Q: The target is the acid stress chaperone HdeB from Succinivibrionaceae, and the binder is a 63-residue minibinder.
Target sequence: MKKLLASAVAALALTVTANVASAEEQDVAKIKCSEFLQSGSTMPLLIMWIDGYLSAASDNTTMDDAYIEELGNKLGEFCGKNQNATLWDAINSLSDE
Starting binder: SLMALLRAHSDEELTRAHRAGLDSGLERIARVFGNGVDPEEVRRFVREQDRAFERFLRSLRAA
Every structure and every binding outcome discussed here is calculated by computer; none has been measured in the laboratory. The first variant carries L22I and F56W. In the starting design, Leu22, on the binder's second helix, lies against the target's Gly52 and Ala56. Phe56, on the third helix, rests on the target's Met48, Met63, Asp64 and Ile68. What happens?

A: The variant is a much better predicted binder and becomes the incumbent. Trp56 keeps all of Phe56's contacts and adds a hydrogen bond to the target's Asp65, while Ile22 keeps only Gly52. Elsewhere, binder Arg44 forms a salt bridge with the target's Asp59. Tryptophan offers both a broad aromatic surface and a polar NH, which probably suits this mixed patch, though the two substitutions are not separated.

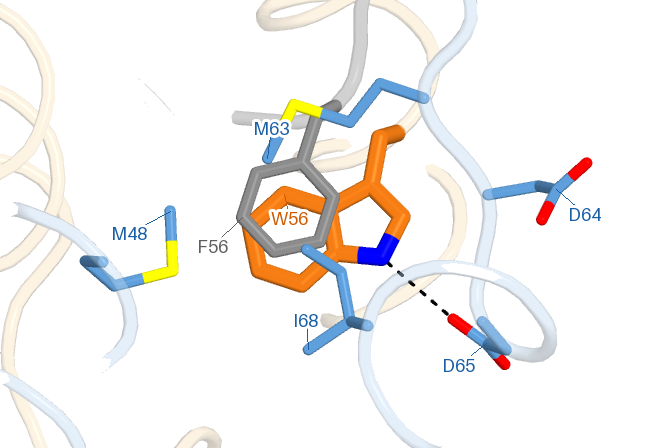
Close-up of F56W, with the old side chain in gray, the new one in orange and the target's Met48, Met63, Asp64, Asp65 and Ile68 in blue. Dashes in these pictures mark polar contacts in a single prediction; only those that persist from model to model count as bonds in the text.

Q: Next come R28Q and F45W. Binder Arg28, on helix 2, pairs with the target's Glu25, hydrogen-bonds to Tyr53 and touches Trp88. Phe45, on helix 3, covers the target's Ser55, Ala56, Asp59 and Thr61. Does the variant gain?

A: No, predicted binding is weaker, and the incumbent stays. Gln28 is left with only slight contact with Tyr53 and Trp88. Trp45 keeps its neighbors and adds Asn60, including a hydrogen bond to that residue's backbone, yet the Arg44–Asp59 salt bridge disappears. The contacts do not show which substitution is responsible.

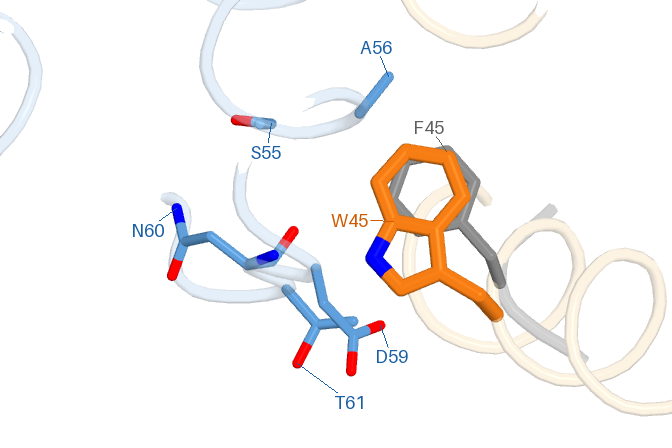
Close-up of F45W with the target's Ser55, Ala56, Asp59, Asn60 and Thr61.

Q: What about M3Q with W56Q? Binder Met3, on helix 1, sits against the target's Asp65, Ile68 and Glu69. Trp56 has the contacts described above.

A: This variant is a far poorer predicted binder, so the incumbent is kept. Neither glutamine can be placed reliably against the target, so there are no new contacts to read. A plausible reason is the loss of two large, mostly apolar side chains beside Ile68 in exchange for polar ones.

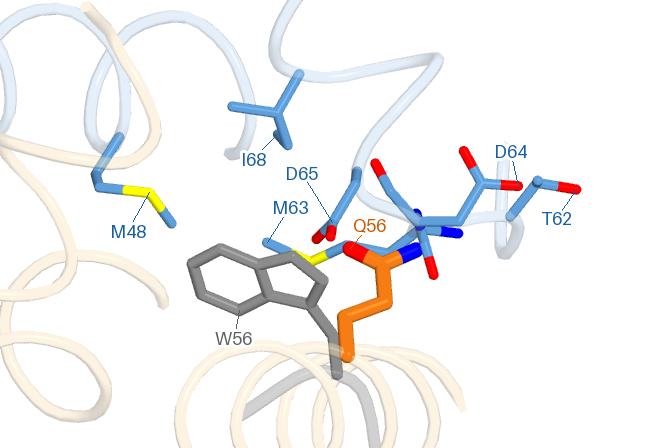
Close-up of W56Q, laid onto the earlier design's pose, with the target's Met48, Thr62, Met63, Asp64, Asp65 and Ile68.

Q: The next pair is G25E and R44Y. Binder Gly25, on helix 2, only grazes the target's Tyr53 and Ala56. Arg44, on helix 3, holds the salt bridge with the target's Asp59.

A: The variant is predicted to bind far more weakly, and the incumbent stands. Glu25 of the binder does reach Tyr53, with a hydrogen bond, and also meets Ala56 and Ala57. Tyr44 finds no lasting partner. The whole pose moves, and binder Gly21 loses its backbone-to-backbone hydrogen bond with Tyr53. Adding a long, charged side chain where there was none may force that movement, but R44Y came with it.

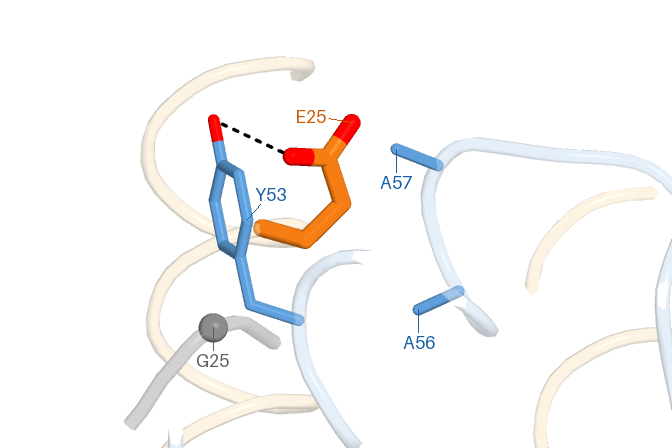
Close-up of G25E with the target's Tyr53, Ala56 and Ala57.

Q: Now A20M and I29W, both on helix 2. Binder Ala20 comes just within reach of the target's Trp49, and Ile29 lies on the target's Ala57.

A: Predicted binding is essentially unchanged, so the incumbent remains. Met20 adds only a faint touch on the target's Glu24. Trp29 stays on Ala57 and gains a hydrogen bond to the backbone of Ala56. The extra contacts bring no visible benefit, and the contacts alone do not say why.

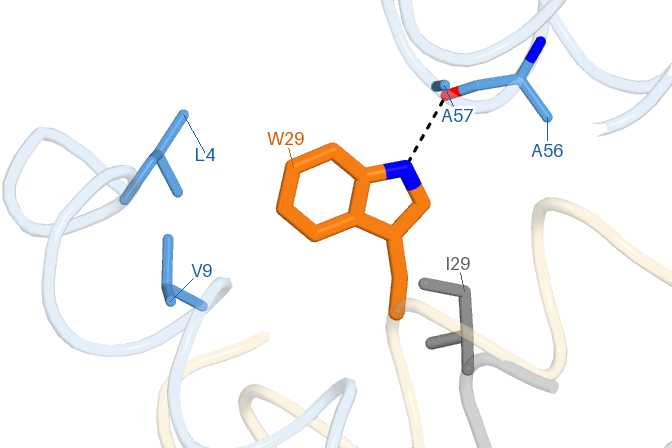
Close-up of I29W with the target's Leu4, Val9, Ala56 and Ala57.

Q: L6M and H18V follow. Binder Leu6, on helix 1, nestles against the target's Pro44 and Met48. His18, on helix 2, hydrogen-bonds to the target's Asp51 and also touches Met63.

A: This is a far poorer predicted binder, and the incumbent holds. Neither new side chain has a dependable position at the interface. Valine cannot hydrogen-bond to Asp51 through its side chain, which may be the larger loss, but L6M is not tested apart from it.

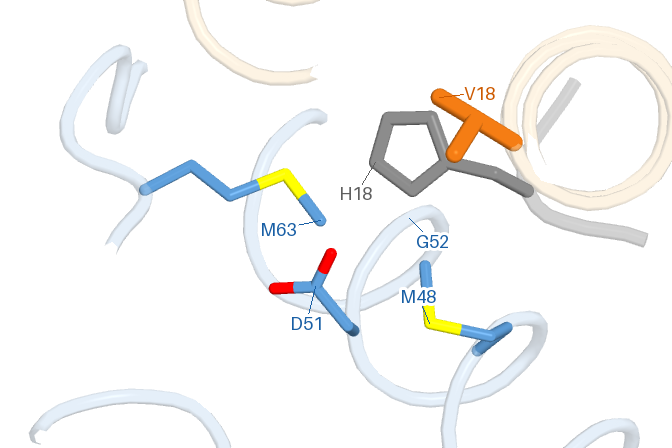
Close-up of H18V, laid onto the earlier design's pose, with the target's Met48, Asp51, Gly52 and Met63.

Q: How does L14F with E48Q fare? Binder Leu14, on helix 2, makes slight contact with the target's Leu45 and Met48. Glu48, on helix 3, rests on the target's Thr61.

A: Predicted binding is weaker, and the incumbent is unchanged. Phe14 contacts Pro44, Leu45 and Met48 more fully, and Gln48 stays on Thr61. However, binder Leu2 and Leu5 both lose Pro44, and Leu6 loses Met48. The larger ring may be crowding out its helix 1 neighbors, trading several contacts for one.

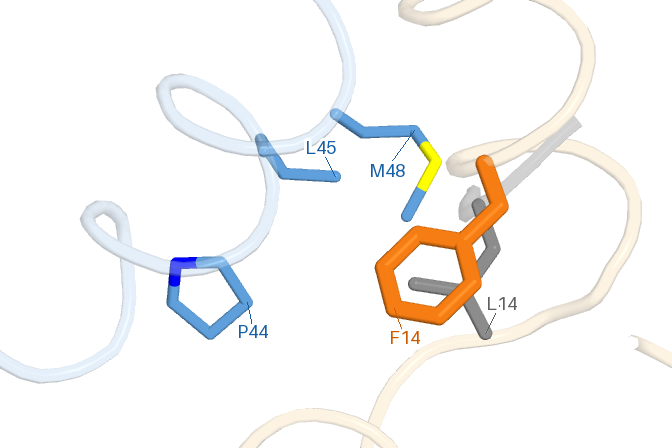
Close-up of L14F with the target's Pro44, Leu45 and Met48.

Q: Then L6F with L26G. Leu6 touches the target's Pro44 and Met48, as before, and binder Leu26, on helix 2, covers the target's Ala56.

A: The variant is a poorer predicted binder, so the incumbent stays. Phe6 spreads over Pro44, Ile47, Met48 and Ile68, but Gly26 barely meets Ala56. The pose shifts, and Leu2 loses Pro44 and Ile68. Removing the apolar side chain at 26 could account for the loss, though this pair cannot prove it.

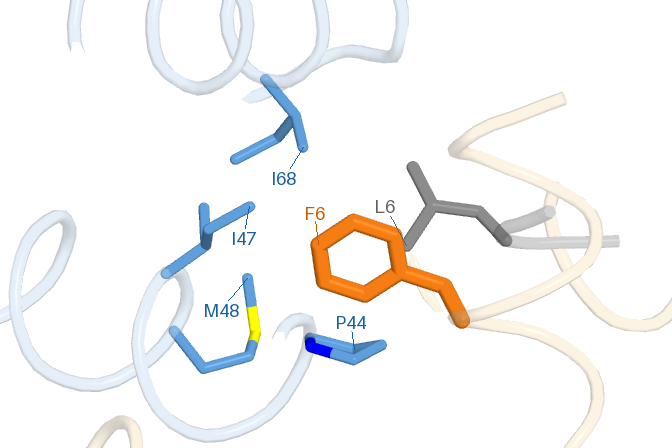
Close-up of L6F with the target's Pro44, Ile47, Met48 and Ile68.

Q: The next variant has A20G and F45A. Ala20 just reaches the target's Trp49, while Phe45 covers Ser55, Ala56, Asp59 and Thr61.

A: It is predicted to bind more weakly, and the incumbent carries on. Gly20 still makes only marginal contact, and Ala45 is reduced to a slight touch on Asp59. The pose shifts, the Arg44–Asp59 salt bridge goes, and binder Glu48 leaves Thr61. Losing the aromatic bulk at 45 is the likelier cause.

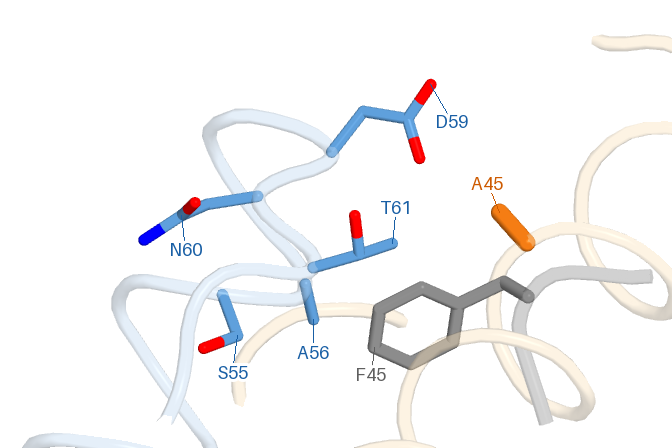
Close-up of F45A with the target's Ser55, Ala56, Asp59, Asn60 and Thr61.

Q: Three substitutions come together next: L6F, H18N and Q49K. Leu6 and His18 have the contacts already given. Binder Gln49, on helix 3, lies near the target's Ser55, Asn60, Thr61, Thr62 and Met63 without gripping any of them.

A: This variant is a better predicted binder and becomes the incumbent. Phe6 again covers Pro44, Ile47, Met48 and Ile68. Asn18 hydrogen-bonds to Asp51 and to the backbone of Met48. Lys49 forms a salt bridge with Asp51 and hydrogen bonds to Ser55 and the backbone of Thr62. A positive charge facing Asp51 is a likely help, but the gain belongs to the trio.

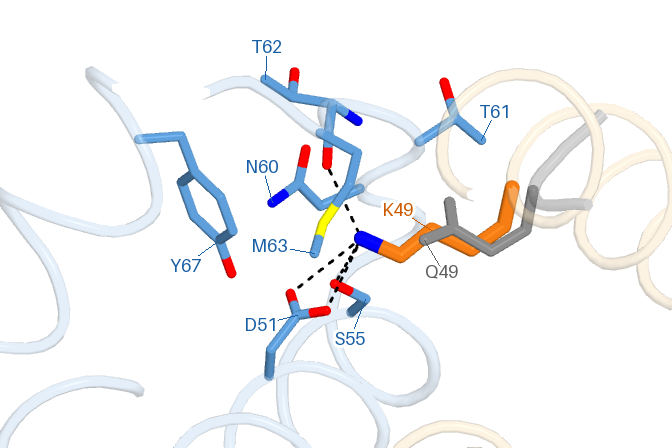
Close-up of Q49K with the target's Asp51, Ser55, Asn60, Thr61, Thr62, Met63 and Tyr67.

Q: On that background, what do L5M and E27R do? Binder Leu5, on helix 1, lies on the target's Pro44. Glu27, on helix 2, has no lasting contact with the target.

A: The result is level with the incumbent, which stays. Met5 keeps Pro44 and adds Met43, and Arg27 forms a salt bridge with the target's Glu24. That new pairing earns nothing detectable, perhaps because it is exposed to water.

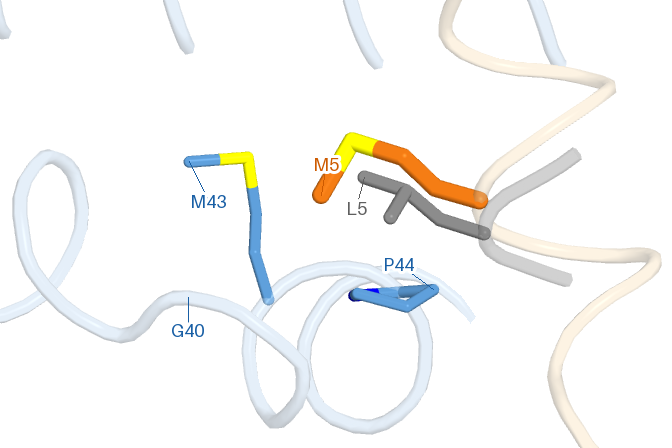
Close-up of L5M with the target's Gly40, Met43 and Pro44.

Q: And E27V with R44I? Glu27 is again without a firm partner, and Arg44 pairs with the target's Asp59.

A: Predicted binding hardly moves, and the incumbent is retained. Val27 finds the target's Leu12, whereas Ile44 finds nothing lasting. The Arg44–Asp59 salt bridge therefore looks dispensable here, unless Val27 is making up for its loss.

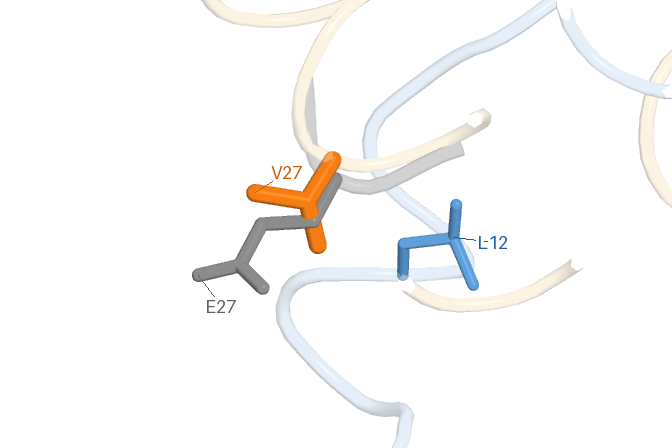
Close-up of E27V, with the old binder laid onto the new pose and the target's Leu12 shown.

Q: M3H and G21Y are next. Met3 sits on the target's Asp65, Ile68 and Glu69. Binder Gly21, on helix 2, shares a backbone-to-backbone hydrogen bond with the target's Tyr53.

A: The variant is a far poorer predicted binder, leaving the incumbent in place. Neither His3 nor Tyr21 settles into a trustworthy position. A bulky tyrosine probably cannot fit where the two backbones come so close, although M3H may contribute too.

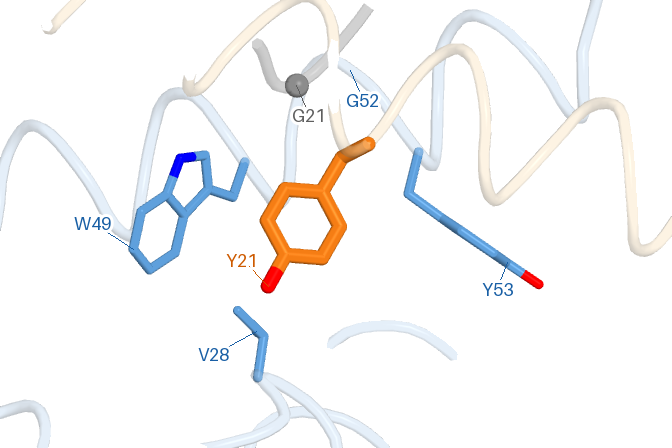
Close-up of G21Y with the target's Val28, Trp49, Gly52 and Tyr53.

Q: What follows from S24A and R28E, both on helix 2? Binder Ser24 touches the target's Trp49, and in this incumbent Arg28 only skims Tyr53 and Trp88.

A: Predicted binding is stronger, and this variant becomes the incumbent. Ala24 now meets the target's Glu25, Trp49 and Tyr53, and Glu28 rests on Tyr53. A small apolar side chain plausibly suits the aromatic surroundings at 24. The contacts do not make clear what the charge reversal at 28 adds.

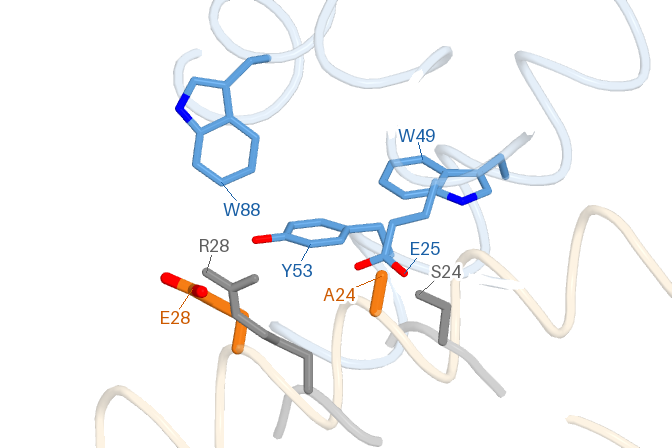
Close-up of S24A and R28E with the target's Glu25, Trp49, Tyr53 and Trp88.

Q: Now M3E, H9F and G21A together. Met3 and Gly21 are as described. Binder His9, in the loop after helix 1, hydrogen-bonds to the backbone of the target's Ser41 and touches Pro44 and Leu45.

A: The variant is predicted to bind far more weakly, so the incumbent stays. Glu3 ends up near Asp65, a like charge. Phe9 covers Ser41, Pro44 and Leu45 without His9's hydrogen bond, and Ala21 lies on Trp49 while the backbone bond to Tyr53 is lost. The pose shifts as well. Charge repulsion at position 3 is one likely factor among three changes.

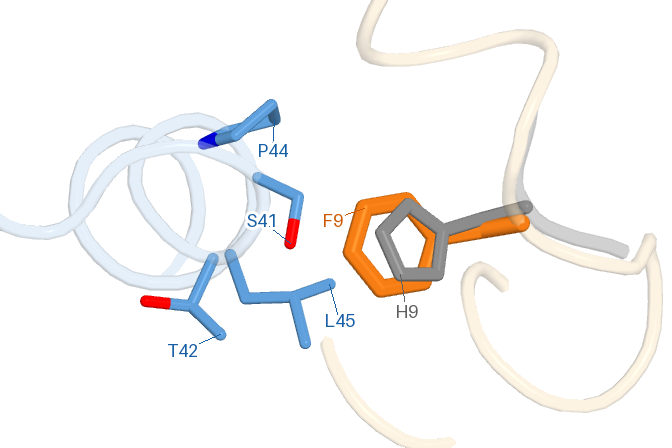
Close-up of H9F, with the old binder laid onto the new pose and the target's Ser41, Thr42, Pro44 and Leu45 shown.

Q: G21M and E28L come next. Gly21 has its backbone bond to the target's Tyr53, and Glu28 rests on that same tyrosine.

A: This too is a far poorer predicted binder, and the incumbent survives. Met21 touches Met48, Asp51 and Gly52, and Leu28 reaches Val9, Tyr53, Ala56 and Ala57. Even so, the pose shifts, the Gly21 backbone bond is gone, and binder His9 loses Pro44. Added bulk at 21 probably pushes the helix away, whatever E28L contributes.

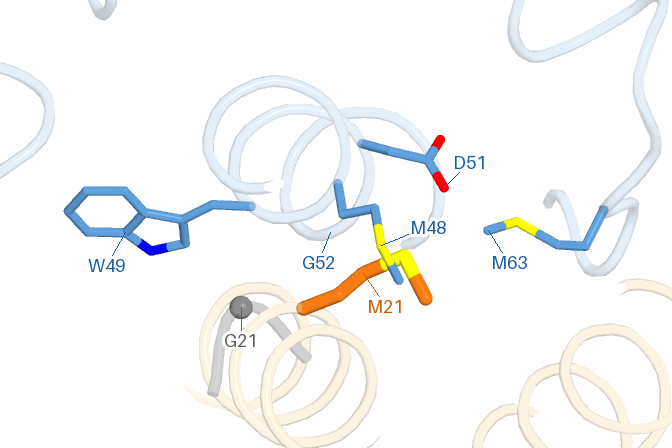
Close-up of G21M, with the old binder laid onto the new pose and the target's Met48, Trp49, Asp51, Gly52 and Met63 shown.

Q: How about P39A and E48D, both on helix 3? Binder Pro39 has no steady contact with the target, and Glu48 lies on Thr61.

A: There is no real change, and the incumbent stays. Ala39 is equally free of the target, and Asp48 remains on Thr61. The shorter acid keeps the same charge and the same neighbor, which fits the flat result.

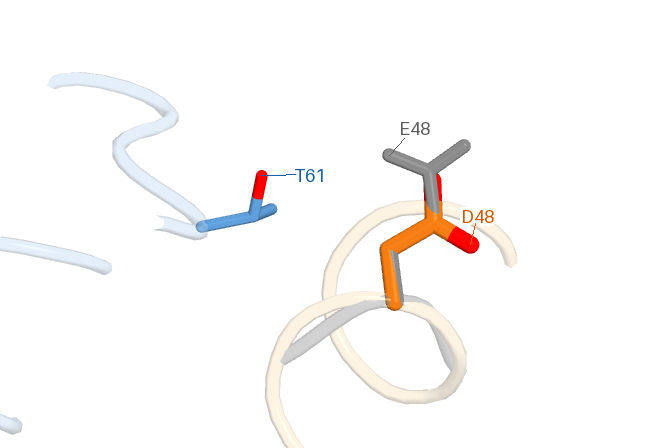
Close-up of E48D, with the old binder laid onto the new pose and the target's Thr61 shown.

Q: And D23T with E27A, on helix 2? Binder Asp23 barely reaches the target's Val16, and Glu27 sits near the target's Glu25, a like charge.

A: The variant comes out about even, so the incumbent is not replaced. Neither Thr23 nor Ala27 has a lasting contact, and the pose shifts somewhat. Relieving the Glu27–Glu25 repulsion brings no evident gain, perhaps because the site is too exposed for it to matter.

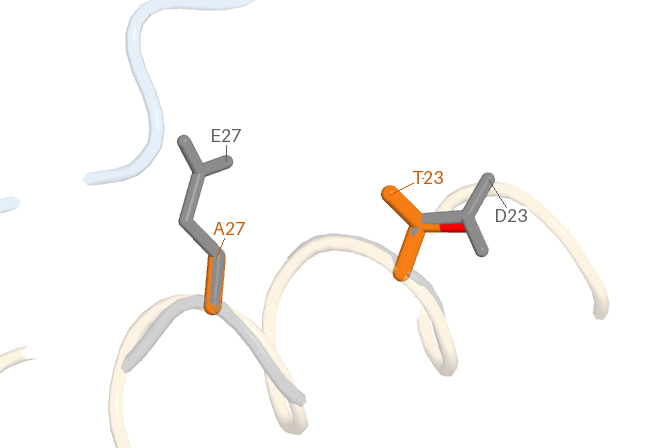
Close-up of D23T and E27A, with the old binder laid onto the new pose and no target residue near enough to be drawn.

Q: Which design stands at the end?

A: It is the variant that introduced S24A and R28E, which also carries L6F, H18N, L22I, Q49K and F56W. It is a much better predicted binder than the starting design.
Final binder: SLMALFRAHSDEELTRANRAGIDAGLEEIARVFGNGVDPEEVRRFVREKDRAFERWLRSLRAA

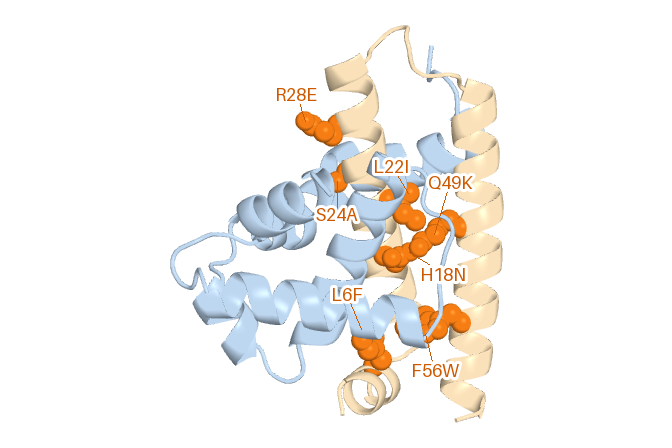
The whole final complex, with the target in pale blue, the binder in pale orange and the side chains that differ from the start as orange spheres.

Q: What does this target want from a binder?

A: The predictions favor a broad apolar face with a few well-placed polar groups. On helix 1, Met3 and Phe6 lie along the target's Pro44, Ile47, Met48 and Ile68, and Trp56 on helix 3 completes that patch. Position 3 wants an apolar side chain: Gln, His and Glu all appear in much weaker variants, though never alone. Phe45 suits the area around Ala56 and Thr61 better than Ala or Trp, again judging from paired changes.

Polar groups belong near Asp51, where Asn18 and Lys49 both bond, and valine at 18 is a poor prospect. Helix 2 must also come close to Tyr53. Gly21 should stay glycine, since Ala, Met and Tyr each accompany a large predicted loss. Gly25 is probably best left bare, and a small Ala24 fits well.

Positions 23, 27, 39 and 48 look tolerant of the substitutions that came out even, so they offer little leverage. The broader caution is that a new contact is not automatically a gain: Phe14, Trp45 and Met21 all add some, yet their variants are predicted to bind more weakly.